# Mutating a nanobody against DNA polymerase III subunit delta

The nanobody covered a largely helical surface of DNA polymerase III subunit delta from Rhodobacterales, where a hydrophobic patch lay between charged side chains and neighboring loops. All structures and outcomes here were computed predictions, not laboratory measurements.

Target sequence: MQDVFSRVSLLRRPRILSRAARLGARNYSRKRDLRRILGYGEMPRPAAAVMRLLELEETLNTARKTGEAGYSMIRHVDVLIALAGETGFLRSGAHTKTAAP

Starting nanobody: EVQLVESGGRLVRTGGSLRLSCAASGFTFSTYSMGWFRQAPGKEREVVAAILAKTGNTWHADFVKGRFTISRDNAKNTVYLQMNSLKPEDTAVYYCAALQLKGAHFFEFYWGQGTQVTVSS

The predicted pose of the binder on its target:
Amino acid sequence: MQDVFSRVSLLRRPRILSRAARLGARNYSRKRDLRRILGYGEMPRPAAAVMRLLELEETLNTARKTGEAGYSMIRHVDVLIALAGETGFLRSGAHTKTAAP
Amino acid sequence: EVQLVESGGRLVRTGGSLRLSCAASGFTFSTYSMGWFRQAPGKEREVVAAILAKTGNTWHADFVKGRFTISRDNAKNTVYLQMNSLKPEDTAVYYCAALQLKGAHFFEFYWGQGTQVTVSS
Repeated sequence: MQDVFSRVSLLRRPRILSRAARLGARNYSRKRDLRRILGYGEMPRPAAAVMRLLELEETLNTARKTGEAGYSMIRHVDVLIALAGETGFLRSGAHTKTAAP
Repeated sequence: EVQLVESGGRLVRTGGSLRLSCAASGFTFSTYSMGWFRQAPGKEREVVAAILAKTGNTWHADFVKGRFTISRDNAKNTVYLQMNSLKPEDTAVYYCAALQLKGAHFFEFYWGQGTQVTVSS
């Protein structure tokens, strides 16, 4: 039993989290969800959002692996959902207008 | 003034290798997460790889995993993208990006100007 879980612990992320995030990304809304997740006043463009979400996700993943008491699997899935959603906006161009300053 | 200057893009044959560089100036490089994005003609921009400031850990998109590697040299204020086993679909303008959180509610995000990579069959 413990050997199996020890081998699973070598994975970057459990596949169940990744699968949940891909399914949840179907209903992802930047206006509703991203602001709640990032906790910031200004809404980042998808490229900046992806990089910020990667930093946040790594913090959450480290907390999961080390067993920190404050770790929330629900928050971790929310971050992964947003990451999938923002990555999709980059590829599809759904964020529309571009003109980078 | 913050500047990100990509270099190293050129024409290469399928199966070839190429290393892109992005020289950064005007900020404390080690405190920024760095990323590579690309935009092919007629397609939307996509994230390729990132290297995180807090941990130095890297992330690579699935479509480049095993072929591309992001790295950074804080002493030279430079981030790299090593590109191996290049395919025609890797043809794109490659952009360097930098991100840092500023204060409680703000962030800085900067783009480079891009370097063209062309992979011929």

Numbering is sequential along each chain and follows no antibody scheme. Initially, the binder's CDR2 lay over target Leu54, Glu55 and Glu58, while CDR3 covered target Pro44, Ala47, Ala48, Met51 and Arg52. The framework also touched this surface and extended to target Leu90 and Arg91. Each mutant was made from the best design so far, the baseline, and compared with it.

## CDR2 and CDR3 along the central helix

A97L+F107Q ranked lower than the starting design. Binder Phe107 had rested against target Pro44, Ala48 and Arg52. In a different pose, glutamine met target Arg45 and hydrogen-bonded to the backbone of Ala47, while binder Leu97 made little contact. Losing the ring may have mattered, but neither mutation was tested alone.

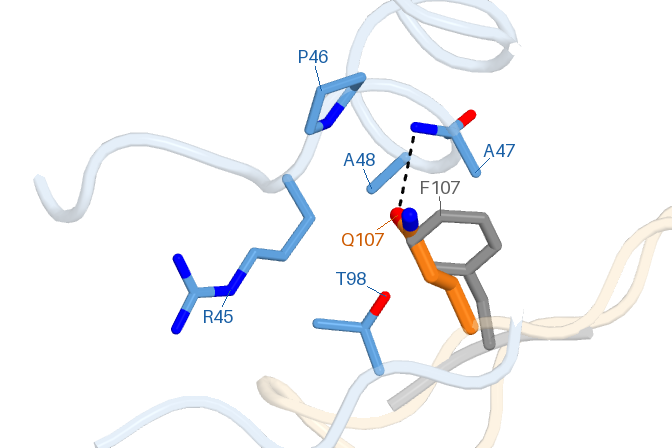
F107Q near target Arg45 and Ala47, with the old binder laid onto the new pose (old side chain gray, new orange, target residues blue). Only one of the repeated predictions is pictured each time, with dashes for its possible hydrogen bonds; only those that persist from model to model count as bonds in the text.

L52F was predicted to be beneficial and became the baseline. Phenylalanine touched the same target residues as leucine, Leu54, Glu55 and Glu58, but its broad ring probably covered their nonpolar atoms better. Even glutamate offers a short hydrocarbon stem for packing. The pose shifted, adding framework interactions with target Arg7 and Ser9 and breaking binder Ser33's hydrogen bond to target Glu55.

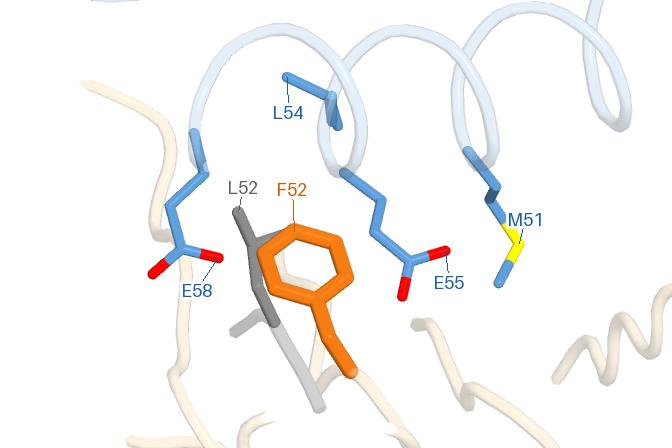
L52F beside target Leu54, Glu55 and Glu58.

Predicted affinity decreased sharply with F52D+F107Y, and no reliable pose emerged. Aspartate would have put a negative charge beside target Glu55 and Glu58, a plausible source of repulsion, although the added hydroxyl at binder position 107 could also have contributed.

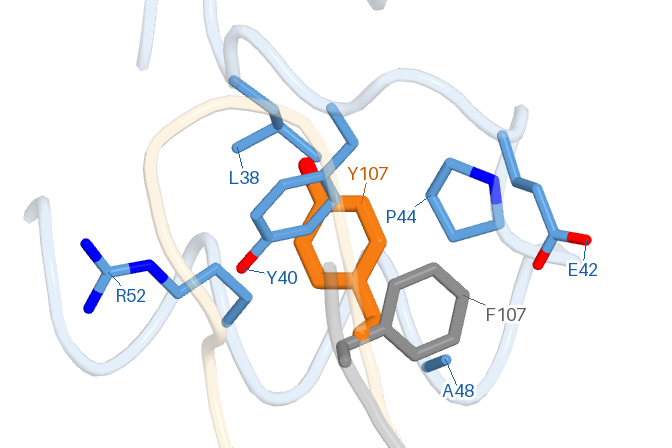
F107Y laid onto the earlier pose, near target Tyr40 and Pro44.

F107L alone was computed to be strongly unfavorable. In this baseline, binder Phe107 lay against target Tyr40 and Pro44, and the mutant could not be placed with confidence. That arrangement apparently depended on packing that leucine did not reproduce.

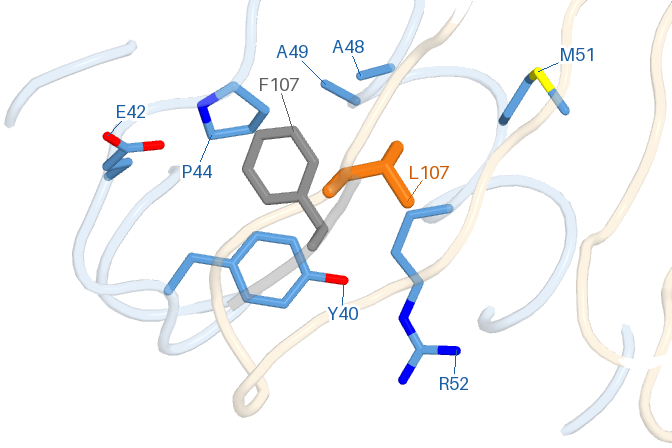
F107L superimposed on the earlier pose, near target Tyr40, Pro44 and Ala48.

F52R+H105L+F109L ranked far lower and gave no dependable structure. It replaced two binder rings: Phe52 in CDR2, and Phe109, which had covered target Ala47, Ala48 and Met51. Binder His105 had bonded to target Gly41 through its backbone, so lost aromatic packing seemed the likelier cause.

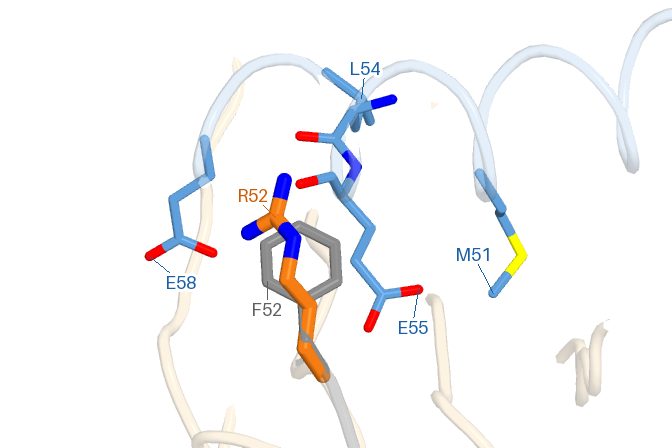
F52R laid onto the earlier pose, beside target Leu54, Glu55 and Glu58.

F52G+H105R was predicted to be highly deleterious, with an uncertain pose. Glycine left no side chain to cover target Leu54 and may have loosened CDR2. Arginine's share of the effect remained unknown.

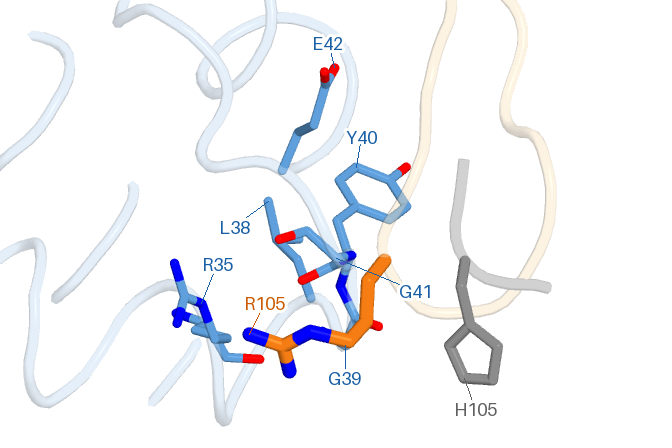
H105R superimposed on the earlier pose, near target Tyr40, Gly41 and Glu42.

## The charged edge of the helix

With N57K+L101Y, predicted affinity increased, and both mutations were carried forward. Binder Asn57 had hydrogen-bonded to target Glu58. Lysine formed a salt bridge there and also reached target Thr62 with a hydrogen bond. Binder Tyr101 retained leucine's packing against target Arg52, but not Tyr40. The new charge pair offered a reasonable explanation, though it was not isolated.

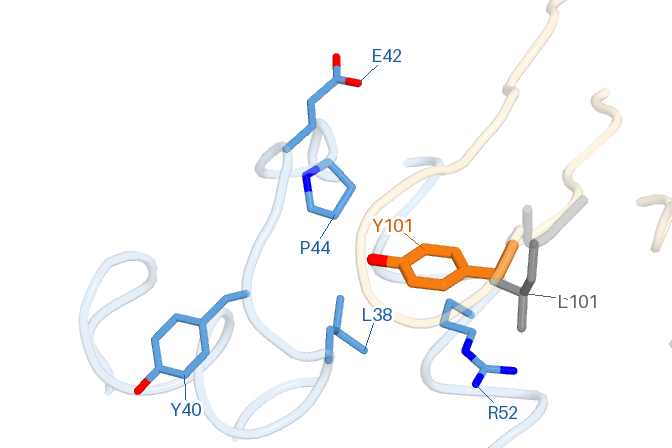
L101Y near target Tyr40 and Arg52.

S33K+K57T was computed to be unfavorable. Binder Ser33 had only grazed the helix, whereas lysine formed a salt bridge with target Glu55 but approached the positive Arg52. Binder Thr57 still touched target Glu58 without lysine's salt bridge, and the shifted pose lost hydrogen bonds to target Ser9. These costs apparently outweighed the new charge pair.

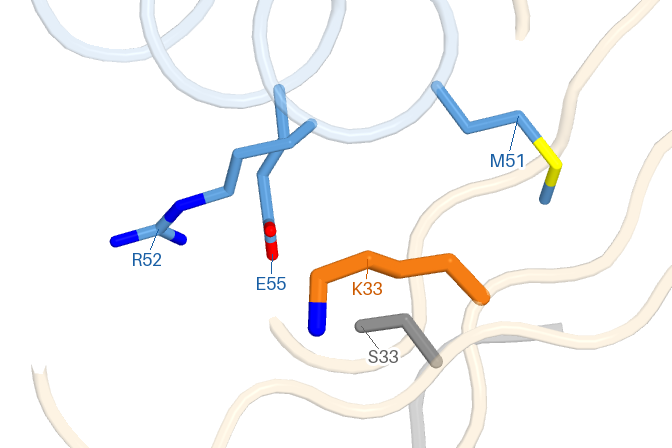
S33K beside target Arg52 and Glu55.

F52N+A104Q+H105N ranked below the baseline. Binder Asn52 exchanged the ring's broad packing for a hydrogen bond to target Glu58, probably a poor trade at a surface where water competes for such bonds. In CDR3, position 104 stayed peripheral and Asn105 settled against target Gly41.

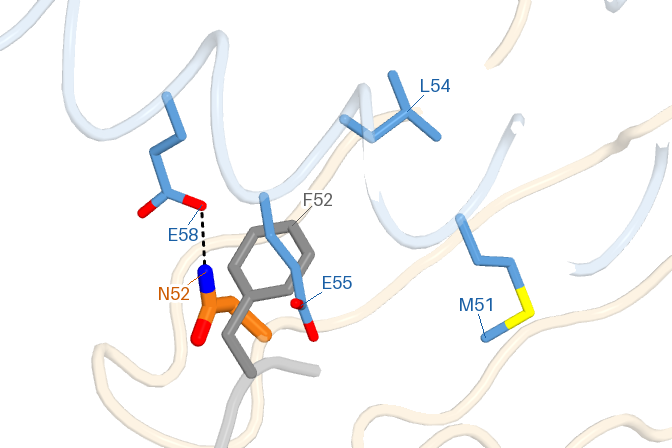
F52N beside target Leu54, Glu55 and Glu58.

## Hydrophobic contacts and the neighboring loops

Predicted affinity decreased with L99T+Y101V+F107N. Binder Thr99 kept contact with target Met51 but lost Arg52, which binder Val101 still reached. Binder Asn107 found no stable partner where phenylalanine had covered target Glu42, Met43 and Pro44. The smaller side chains likely left CDR3 underpacked.

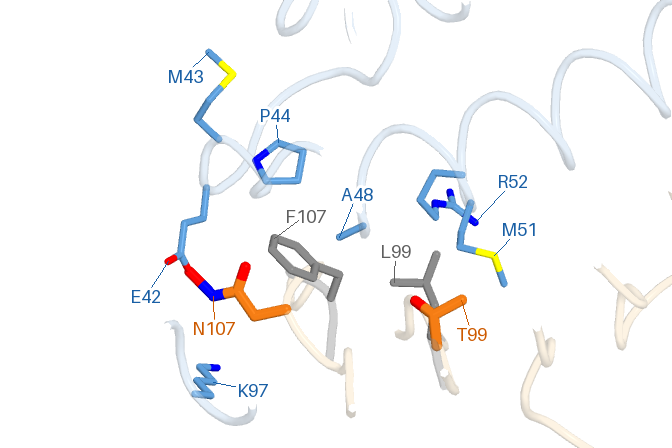
F107N and L99T near target Pro44, Met51 and Arg52.

S33L+W59L ranked much lower. Binder Leu33 added packing against target Met51 and Glu55, while binder Leu59 kept tryptophan's contact with target Leu54 but lost Val8. The pose moved, separating binder Asp62 from target Ser9 and binder Tyr101 from target Arg52. The local gain seemingly could not offset losses across the interface.

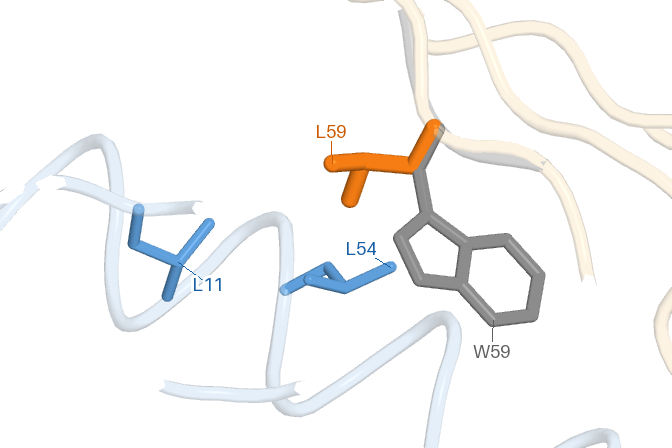
W59L near target Leu11 and Leu54, with the old binder laid onto the new pose.

H105V was predicted to be neutral and was not retained. Histidine and valine both merely brushed target Tyr40, Gly41 and Glu42, consistent with a side chain that contributed little.

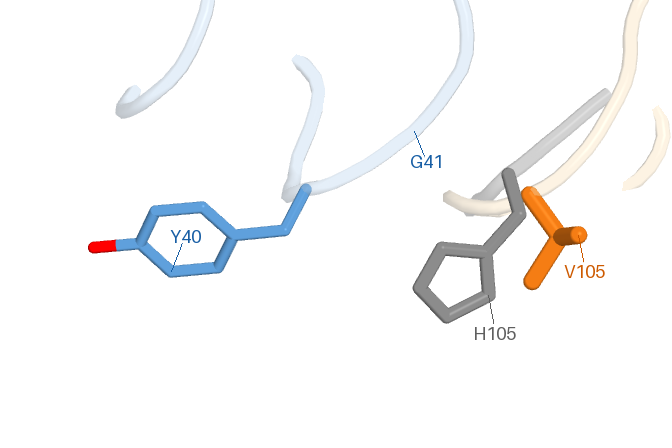
H105V beside target Tyr40 and Gly41.

W59V+Y101D+F107L was computed to be favorable, and all three mutations entered the baseline. Binder Asp101 formed a salt bridge with target Arg52, where tyrosine had only packed. Binder Leu107 met target Pro44, Ala48 and Arg52, leaving behind Glu42 and Met43. Binder Val59 kept target Leu54 and exchanged Val8 for Glu58. As the pose shifted, the framework gave up hydrogen bonds to target Ser9 and engaged Leu10.

F107L alone had been strongly unfavorable in an earlier baseline. Its effect thus appeared to depend on the surrounding mutations and the pose they supported.

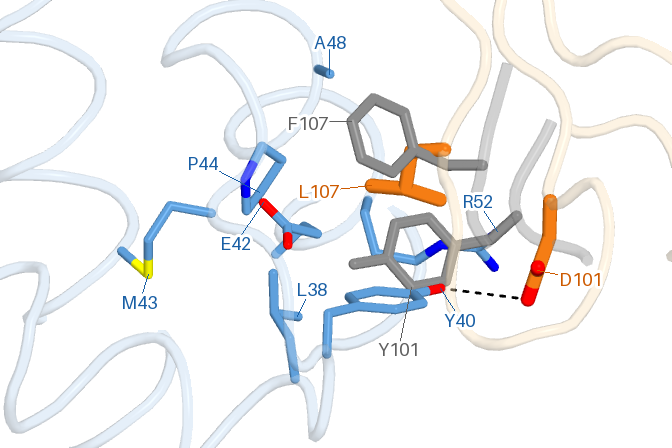
F107L and Y101D near target Pro44, Ala48 and Arg52.

## The surface around target Met51 and Arg52

M34V+G35V was predicted to be strongly deleterious. Both original CDR1 residues had scarcely reached target Met51. Binder Val35 now pressed against it, while binder Val47 lost target Val50 and binder Val59 lost target Leu54 and Glu58. Added bulk may have held the surfaces apart, or replacing the usually buried Met34 may have disturbed the nanobody's core.

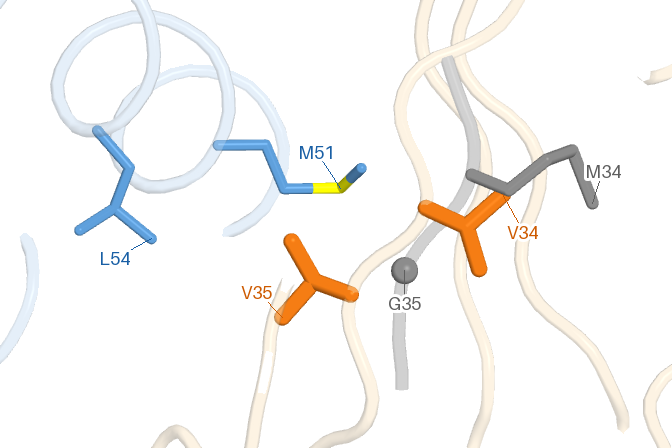
G35V and M34V near target Met51 and Leu54.

A large decrease in predicted affinity followed F52L+L99V+D101L. Binder Leu101 lost the salt bridge to target Arg52 and made no lasting contact. Binder Val99 kept target Met51 but lost Ala48 and Arg52. In the shifted pose, binder positions 47, 52 and 59 all lost target Leu54, suggesting that both packing and charge pairing suffered.

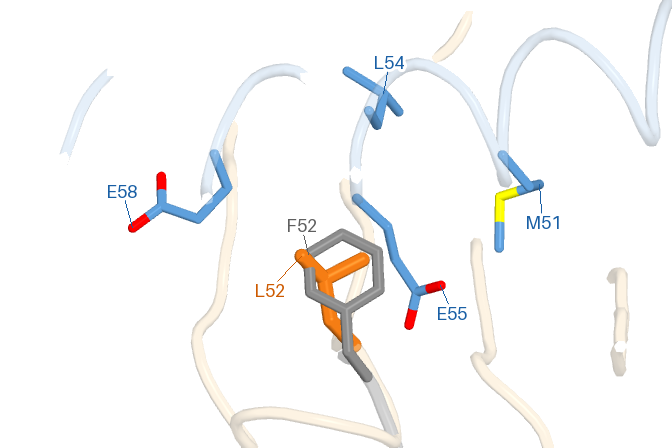
F52L near target Met51, Leu54, Glu55 and Glu58.

H105V, tried on this newer baseline, ranked about level with it and was not kept. Histidine's packing against target Tyr40 gave way to a hydrogen bond between the backbones of binder Val105 and target Glu42. Such a bond needs no particular side chain, which may explain the tolerance.

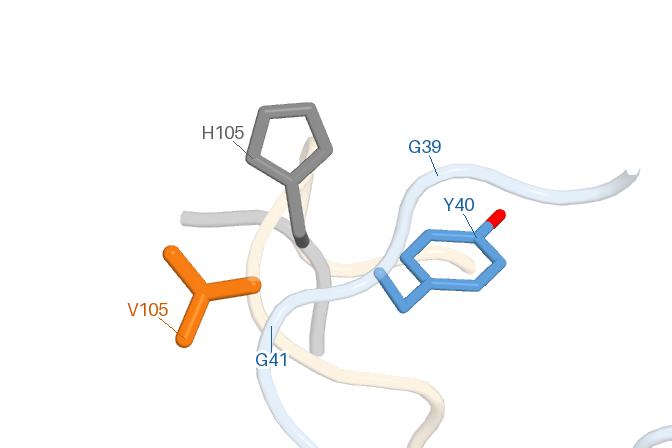
H105V beside target Gly39, Tyr40 and Gly41.

A97R+F109I was computed to be very unfavorable, leaving no trustworthy pose. Binder Ala97 had sat at the edge of target Met51, where a long, charged arginine would probably fit poorly. Isoleucine also removed the ring that covered target Ala47, Ala48 and Met51. Either mutation could have been responsible.

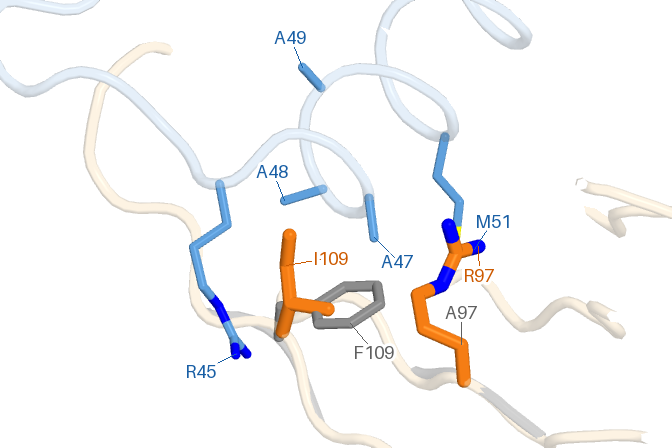
F109I and A97R laid onto the earlier pose, near target Ala47, Ala48 and Met51.

F52L+L99V ranked lower. Binder Leu52 kept phenylalanine's partners, but binder Val99 again reached only target Met51, and the shifted framework lost packing on target Val50 and Leu54. The penalty was milder than when D101L had accompanied the same pair, supporting a contribution from binder Asp101's salt bridge.

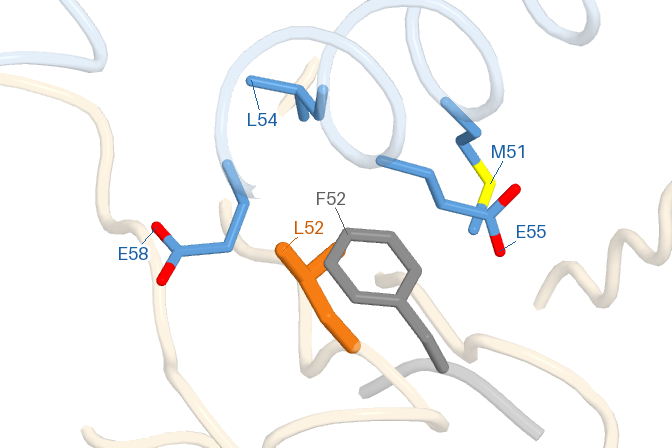
F52L beside target Leu54, Glu55 and Glu58.

Predicted affinity decreased steeply with F52L+D101L+H105T. Binder Leu52 lost target Leu54, and binder Leu101 hardly reached target Arg52, while binder Thr105 preserved the contact with target Tyr40. Since position 105 had tolerated valine, losing the ring and the salt bridge was the more plausible cause.

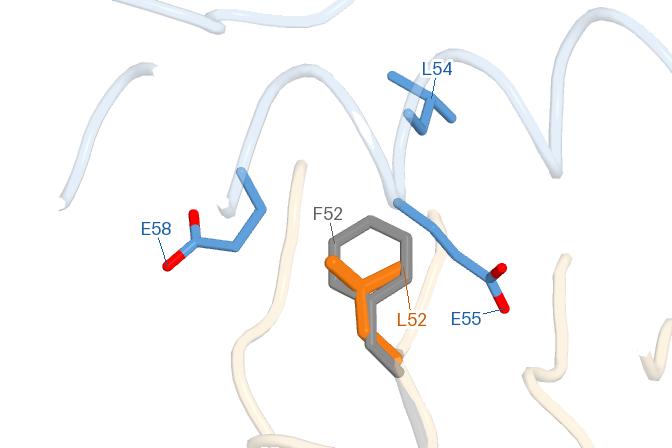
F52L near target Leu54, Glu55 and Glu58, with the old binder laid onto the new pose.

## The whole interface

The best design carried L52F+N57K+W59V+L101D+F107L. It ranked far higher than the starting nanobody, and its interface was predicted with confidence.

Final sequence: EVQLVESGGRLVRTGGSLRLSCAASGFTFSTYSMGWFRQAPGKEREVVAAIFAKTGKTVHADFVKGRFTISRDNAKNTVYLQMNSLKPEDTAVYYCAALQDKGAHFLEFYWGQGTQVTVSS

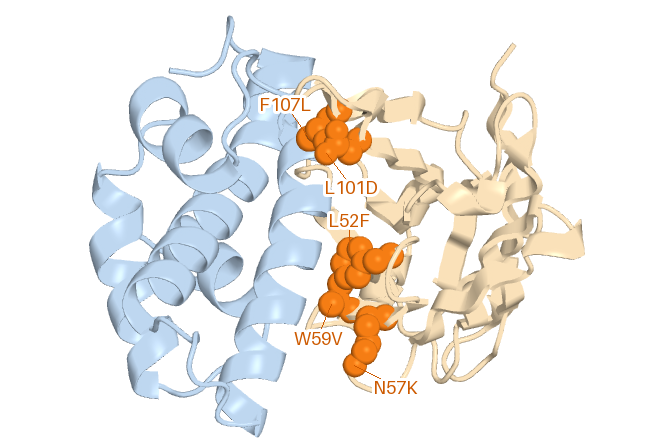
The final complex, with the target pale blue, the binder pale orange and side chains that differ from the start as orange spheres.

The predictions favored a binder that covered the helix's hydrophobic face and paired with the charges along its edge. The clearest preference was for phenylalanine at binder position 52, over target Leu54, Glu55 and Glu58. An acidic residue at binder position 101, facing target Arg52, also had support. Binder Leu99 and Phe109 supplied nonpolar bulk around target Ala48 and Met51, alongside the unmutated framework residues Phe37, Val47 and Trp111.

Binder Lys57, Val59 and Leu107 were favored only within combinations, and Lys57 ended up packing against target Glu58 without its earlier salt bridge. Binder position 105 accepted histidine or valine.

The predictions disfavored mutants with small, polar or charged residues at binder position 52, shorter side chains at 99, no ring at 109, or added bulk at 33, 35 or 97, although all of these came with other mutations. New contacts generally did not help when established packing was lost elsewhere.